Edits to a minibinder against a VOC domain-containing protein

The target is a VOC domain-containing protein from Gammaproteobacteria.

Target sequence: MFSLDSIVLYVEDVQRSMAFYAKAFNCEPKLLSPTFAALDFASNVKITLKQTDALTPASTVKGGGTELSIPVTDKEMLDSLFDKWSQQGVEFAQEREESVYGINFVAIDPDGHRIRIFS

Starting binder sequence: GKRYPLGYEEVMRIEMPLSAGWKSIEEAFESAKLEVRHDLGVNADNLRYDYEEDEEGEYVIVYVYKEIN

Predicted starting complex, target first:
Amino acid sequence: MFSLDSIVLYVEDVQRSMAFYAKAFNCEPKLLSPTFAALDFASNVKITLKQTDALTPASTVKGGGTELSIPVTDKEMLDSLFDKWSQQGVEFAQEREESVYGINFVAIDPDGHRIRIFS
Amino acid sequence: GKRYPLGYEEVMRIEMPLSAGWKSIEEAFESAKLEVRHDLGVNADNLRYDYEEDEEGEYVIVYVYKEIN
Repeated sequence: MFSLDSIVLYVEDVQRSMAFYAKAFNCEPKLLSPTFAALDFASNVKITLKQTDALTPASTVKGGGTELSIPVTDKEMLDSLFDKWSQQGVEFAQEREESVYGINFVAIDPDGHRIRIFS
Repeated sequence: GKRYPLGYEEVMRIEMPLSAGWKSIEEAFESAKLEVRHDLGVNADNLRYDYEEDEEGEYVIVYVYKEIN
């Protein structure tokens, strides 16, 4: 049985990503050091941002290869969030798609990390 | 230069912005431990921590020490 201490998102610019997540999730990210920040919108896992060129050990792999998959209560909440993020200028890999199985969309953060909202 | 505790070596130094609004040095140390676990891959609770505020009042500088054995 394992417990995650955190999930670390590689980002080019920590403060830029903090601003994105603060606005998108109406949360208050905390800058822990010049290259490291904590996000506070997820209750069940610690999500952090680390500047890619400050990784230990060093990595040539850039950010953007992840997807955060987040259920919301109902379609009304999903529609509201889509409208909010659209008005904020958020980029989408997939706009709202609805089927007999439900509704979802996929947003993209500044480094290409994906955020899927579904209901 | 800051003196190191006898029998210990500095393994990390973290500039923690005061703009983050730390409520106490204890809160800052717990946040520093998160970065220590990430960067060094060690049990951060087994290390020693000290601090100072920079002269301009922009940072708390957290020093992390390991016992020499």

All structures and binding effects here are model predictions, and experiments might show something different.

The first design changes the binder's Glu35 to Asp, and predicted binding to the target is far lower. In the starting binder, Glu35 reaches out from the first helix to hydrogen bond with the target's Ser33, lie against its Phe36 and form a salt bridge with its Lys50. Aspartate keeps the charge but is one carbon shorter, and the binder no longer finds a convincing position on the target. Charge alone is apparently not enough here. The starting binder stays as the template, the best design so far and the one that receives the next edit.

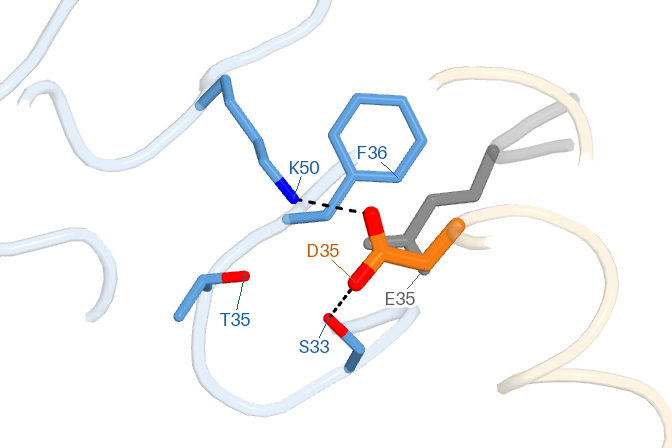
Glu35 to Asp, with the old side chain in gray, the new one in orange and the target's Ser33, Thr35, Phe36 and Lys50 in blue. Throughout, dashed lines are the polar contacts of just the one model drawn; some don't hold up in repeat predictions, and the text doesn't count them.

The binder is next altered by Arg37 to His, and its modelled grip on the target is greatly loosened. Arg37, on the same helix, rests against the target's Asp5 and forms a salt bridge with it, though it also comes close to the like charge of the target's Lys46. Histidine is shorter and mostly neutral, and the variant has no reliable placement. Losing the salt bridge probably outweighs any relief from repulsion.

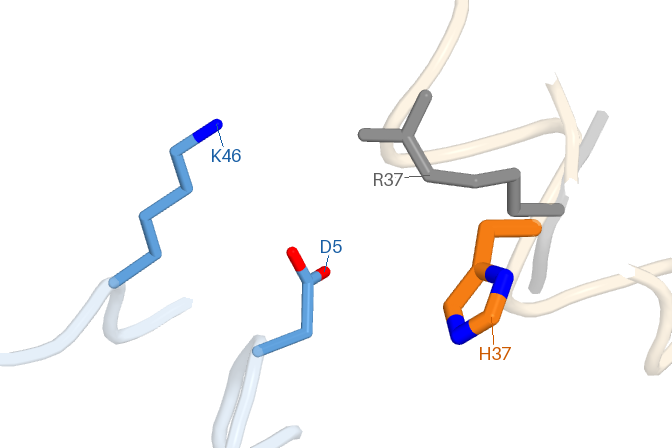
Arg37 to His, shown with the target's Asp5 and Lys46.

For the Glu35 to Tyr variant, the interface is predicted to bind far worse. Tyrosine could in principle stack with the target's Phe36 and hydrogen bond to its Ser33, but no trustworthy complex emerges. The long, rigid ring may not fit the space that glutamate occupies, and it has no charge to offer the target's Lys50. The template keeps Glu35.

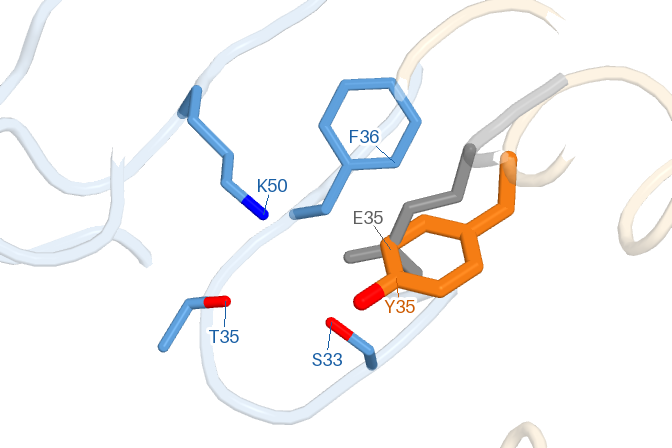
Glu35 to Tyr, beside Ser33, Thr35, Phe36 and Lys50 of the target.

The thing to know about Ser31 to Asp is that it strengthens the computed interaction with the target. The binder's Ser31, also on the first helix, only grazes the target's Leu32. Aspartate settles against that leucine and forms a salt bridge with the target's Lys30, which already pairs with the binder's Glu27 in the starting design. The gain likely comes from putting a negative charge within reach of the lysine at a position that was doing little. This design becomes the template.

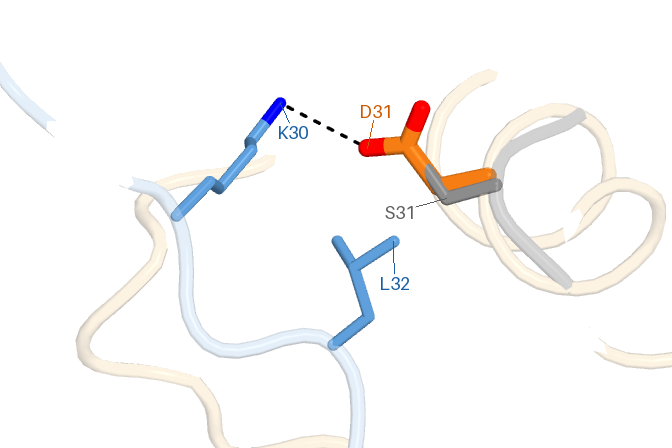
Ser31 to Asp, with the target's Lys30 and Leu32.

For Arg37 to His, now made on the template that carries Asp31, predicted binding is lower. The drop is less severe than before, and this time there is a complex to inspect. His37 still lies against the target's Asp5, but a hydrogen bond takes the place of the salt bridge. A neutral polar contact seems only a partial substitute for a charge pair, so Arg37 stays.

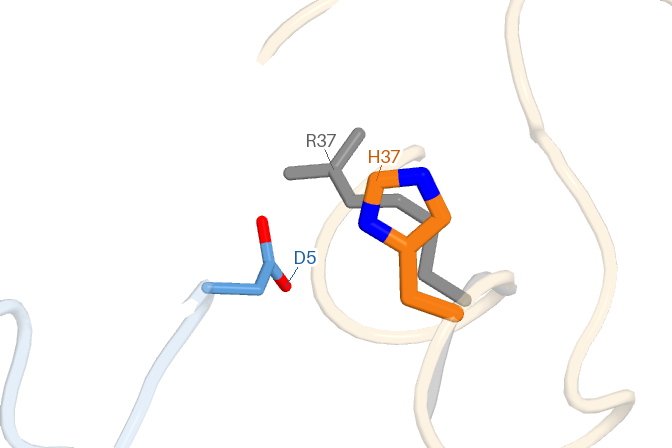
Arg37 to His, next to the target's Asp5.

Altering the binder by Trp22 to Ile sharply loosens its predicted grip. Trp22 sits in the loop before the first helix and, in this template, only brushes the target's Lys30, Leu31 and Leu32. Yet with isoleucine the binder cannot be placed with any certainty. Such light contacts do not explain so large a loss, although the big ring may help hold the loop in shape. The edit is dropped.

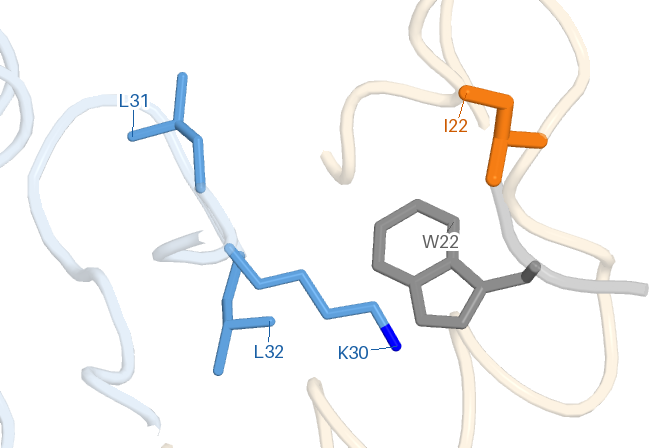
Trp22 to Ile, with the variant laid onto the earlier design's pose and the target's Lys30, Leu31 and Leu32 drawn.

For the Ala20 to Ser variant, the modelled interface binds better. The binder's Ala20 lies in that same loop, against the target's Lys30. Serine preserves this contact, and it adds a hydrogen bond to the backbone of the target's Leu31. A hydroxyl takes up little extra room, which probably lets it pick up a polar partner without disturbing the fit. Ser20 joins Asp31 in the template.

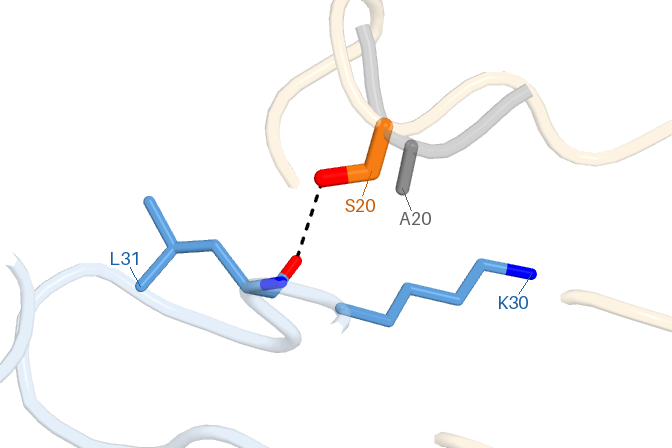
Ala20 to Ser, shown with Lys30 and Leu31 of the target.

The point about Glu56 to Asp is that it leaves the predicted interaction essentially alone. Position 56 is in a binder loop away from the interface, and neither side chain makes a lasting contact with the target. The same shortening that was so costly at position 35 has no evident effect here, and the template is unchanged.

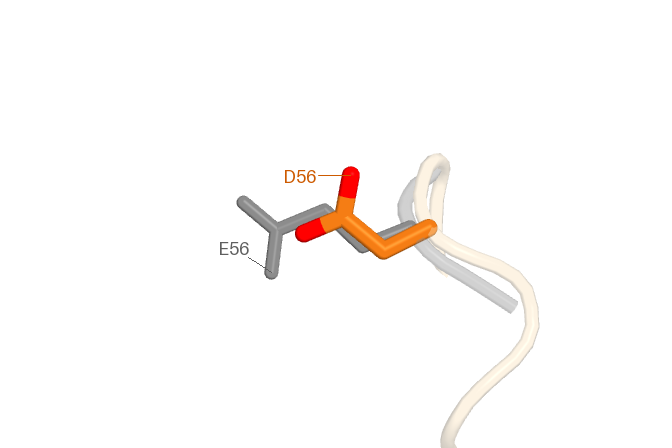
Glu56 to Asp, with no target residue close enough to be drawn.

For Asp31 to Ile, computed binding to the target is much lower. The binder's Asp31 pairs with the target's Lys30 and leans on its Leu32. Isoleucine might seem a natural partner for a leucine, but the variant adopts no dependable binding position. Lost charge is unlikely to be the whole reason, since the starting binder docks with a neutral serine here. A branched, oily group may also crowd the site or sit poorly beside the lysine. Asp31 is retained.

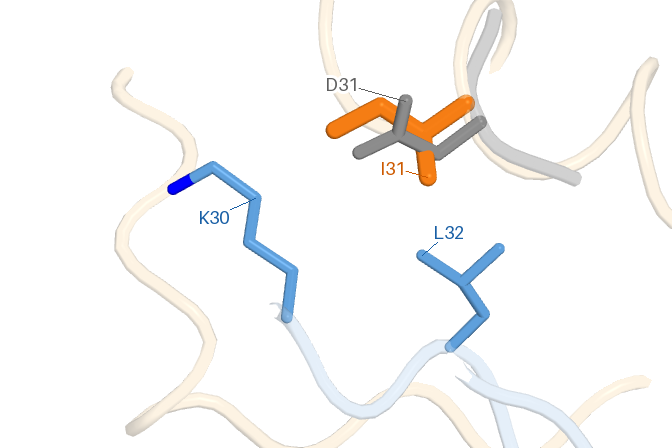
Asp31 to Ile, with the target's Lys30 and Leu32.

The binder is then altered by Met16 to Phe, and its expected grip becomes far looser. Met16, on the binder's first strand, makes only glancing contact with the target's Leu32. With phenylalanine, no credible arrangement of the complex is found. That faint contact says little about why, but a flexible methionine can fit spaces that a rigid ring cannot. The template keeps Met16.

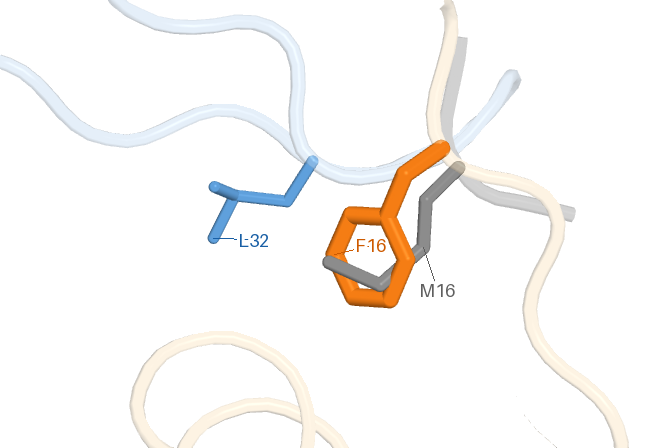
Met16 to Phe, near the target's Leu32.

For the Pro17 to Val variant, the interface is predicted to bind much worse. Pro17, next along the binder's strand, rests on the target's Leu31. Valine keeps that contact, adds one with the target's Ser33 and makes a backbone-to-backbone hydrogen bond with its Leu32. These look like gains, so the contacts do not account for the result. Proline's restraint on the backbone may matter more, and it stays.

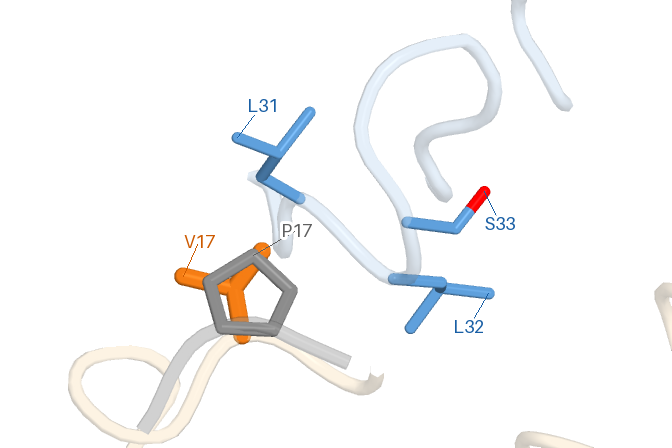
Pro17 to Val, alongside the target's Leu31, Leu32 and Ser33.

What matters about Met16 to Trp is that it greatly weakens the modelled interaction. Where methionine only skims the target's Leu32, tryptophan presses against its Leu31, Leu32 and Ser33, and the rest of the interface shifts. The binder's Glu27 gains packing against the target's Lys30, and the binder's Leu34 against the target's Leu32. However, Pro17 comes off the target's Leu31, and Ser20 loses both its contact with the target's Lys30 and its backbone hydrogen bond. Taken with the phenylalanine result, this suggests that a large ring here displaces useful neighbors. The edit is not kept.

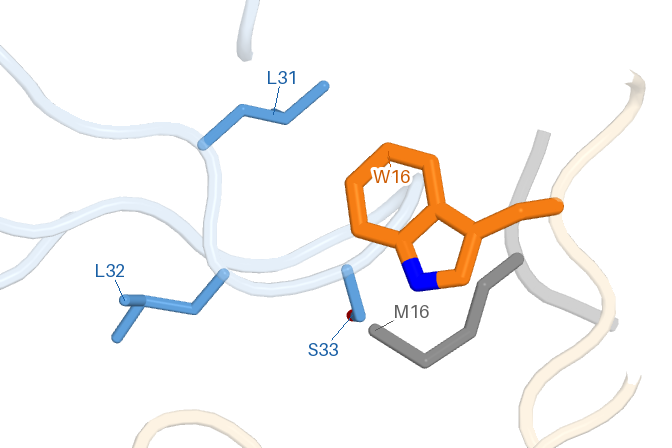
Met16 to Trp, with the old binder laid onto the new pose and the target's Leu31, Leu32 and Ser33 drawn.

For His38 to Val, predicted binding is higher. His38, on the binder's first helix, lies against the target's Val8 and Lys50. Valine keeps the contact with Val8 and exchanges the lysine for the target's Phe36, so both of its partners are now nonpolar. A compact hydrophobic side chain probably suits this patch of the target's strands better than a polar ring does. Val38 is carried into the template along with Ser20 and Asp31.

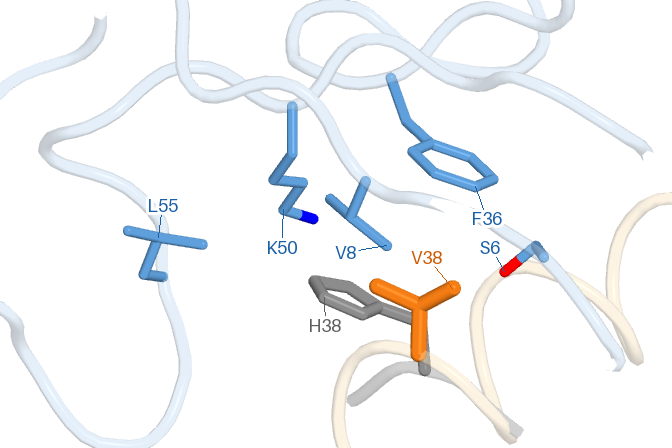
His38 to Val, among the target's Ser6, Val8, Phe36, Lys50 and Leu55.

When the binder is altered by Glu35 to Ile, its computed grip stays about as it was. Isoleucine gives up the hydrogen bond to the target's Ser33 and the salt bridge to its Lys50, but remains against its Phe36 and also meets its Leu32. Hydrophobic packing seems to compensate, so the charge is not indispensable in this template. Aspartate and tyrosine may have fared badly because of their shape, though they were tested on the starting binder and the comparison is imperfect. With no clear gain, Glu35 stays.

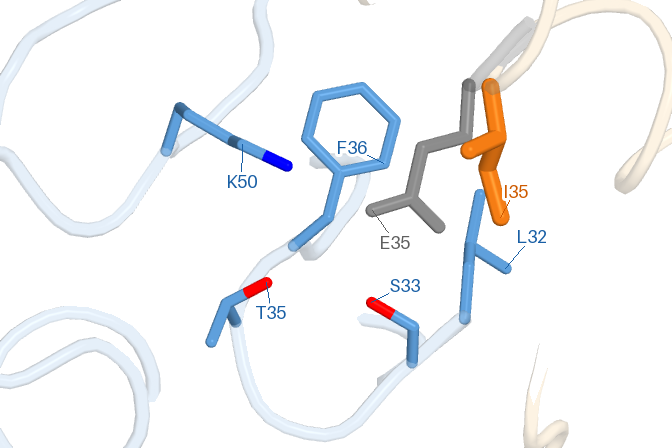
Glu35 to Ile, with Leu32, Ser33, Thr35, Phe36 and Lys50 of the target.

For the Arg37 to Trp variant, the modelled interface binds far worse. The packing and salt bridge with the target's Asp5 both disappear, and tryptophan finds no stable partner of its own. The binder's Leu34 picks up a contact with the target's Thr48, evidently too little to make up the loss. As with histidine, the likely problem is the absence of a long, positive side chain facing Asp5. The template keeps Arg37.

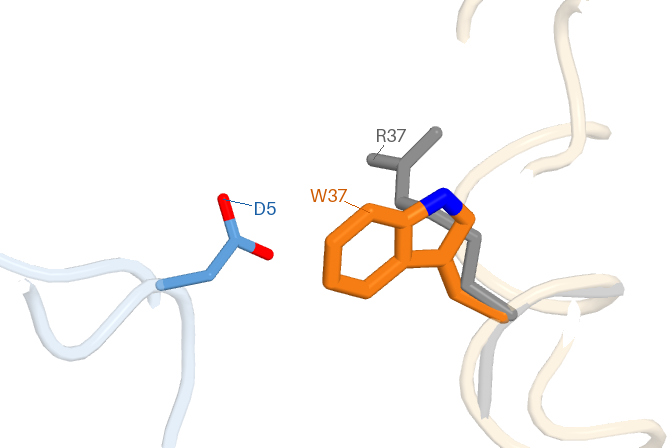
Arg37 to Trp, shown with the target's Asp5.

The thing to know about Glu15 to Ala is that the predicted interaction hardly changes. Glu15, on the binder's first strand, lies against Pro34 in a target loop. Alanine comes only into light contact with the target's Leu32, Ser33 and Pro34. The glutamate's packing therefore appears to contribute little, but trimming it brings no benefit, and the edit is set aside.

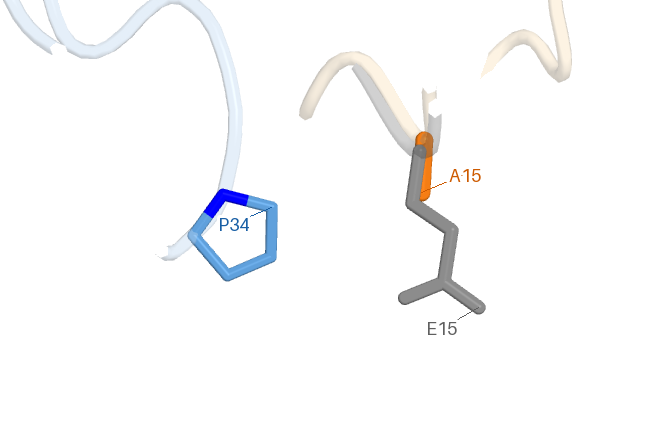
Glu15 to Ala, beside the target's Pro34.

For Glu15 to Arg, expected binding is about steady. Arginine rests on the target's Pro34 just as glutamate does, and neither forms a salt bridge with the target. Since a negative, a small and a positive side chain all perform alike, this position seems tolerant. Glu15 remains in the template.

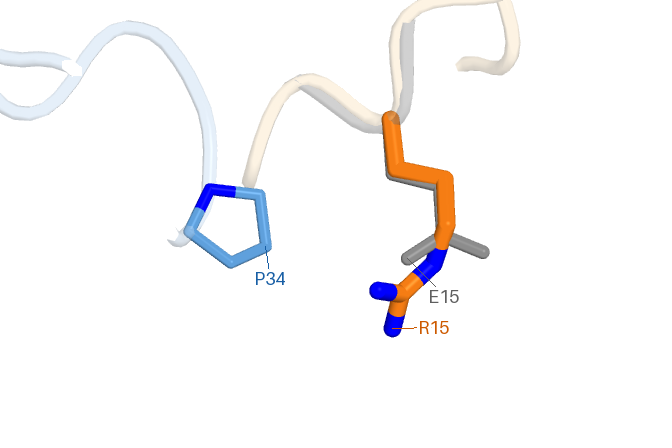
Glu15 to Arg, beside the target's Pro34.

The best design overall carries Ser31 to Asp, Ala20 to Ser and His38 to Val, each of which improved the prediction when added on its own. It is predicted to bind far better than the starting binder, with a confidently modelled interface.

Final binder sequence: GKRYPLGYEEVMRIEMPLSSGWKSIEEAFEDAKLEVRVDLGVNADNLRYDYEEDEEGEYVIVYVYKEIN

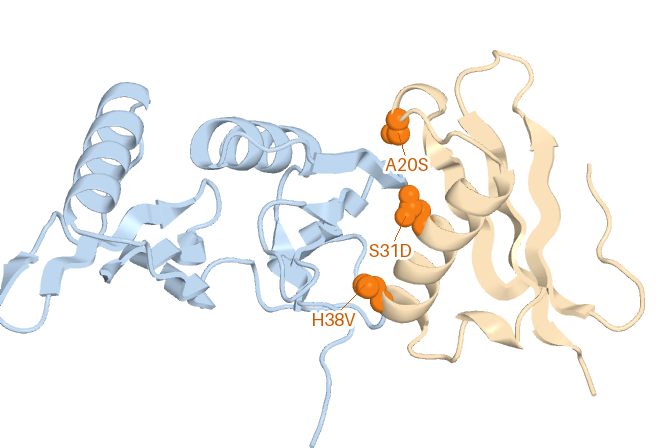
The whole final complex, with the target in pale blue, the binder in pale orange and the side chains that differ from the start as orange spheres.

Against this target, the predictions favor a helix that matches charges around a hydrophobic patch. The binder's Glu27 and Asp31 pair with the target's Lys30, its Glu35 and Asp39 with the target's Lys50, and its Arg37 with the target's Asp5. Among these, the edits support a short acidic side chain at 31 and a long basic one at 37, while position 35 accepts glutamate or, in the later template, isoleucine. The binder's Leu34 and Val38 cover the target's Phe36, with Val38 also reaching its Val8, and a small nonpolar residue is preferred to histidine at 38. Glu27, Leu34 and Asp39 were never edited, so their roles rest on contacts alone.

Along the target's stretch from Lys30 to Leu32, the predictions favor a binder with flexible Met16, rigid Pro17, a small hydrogen-bonding Ser20 and the large ring of Trp22. Binder positions 15 and 56 tolerate the changes tried. The predictions weigh against aromatic rings at 16, valine at 17, isoleucine at 22 or 31, aspartate or tyrosine at 35, and histidine or tryptophan at 37. Extra contacts alone are a poor guide: the favored edits are modest changes that give a side chain a chemically suitable partner on the target.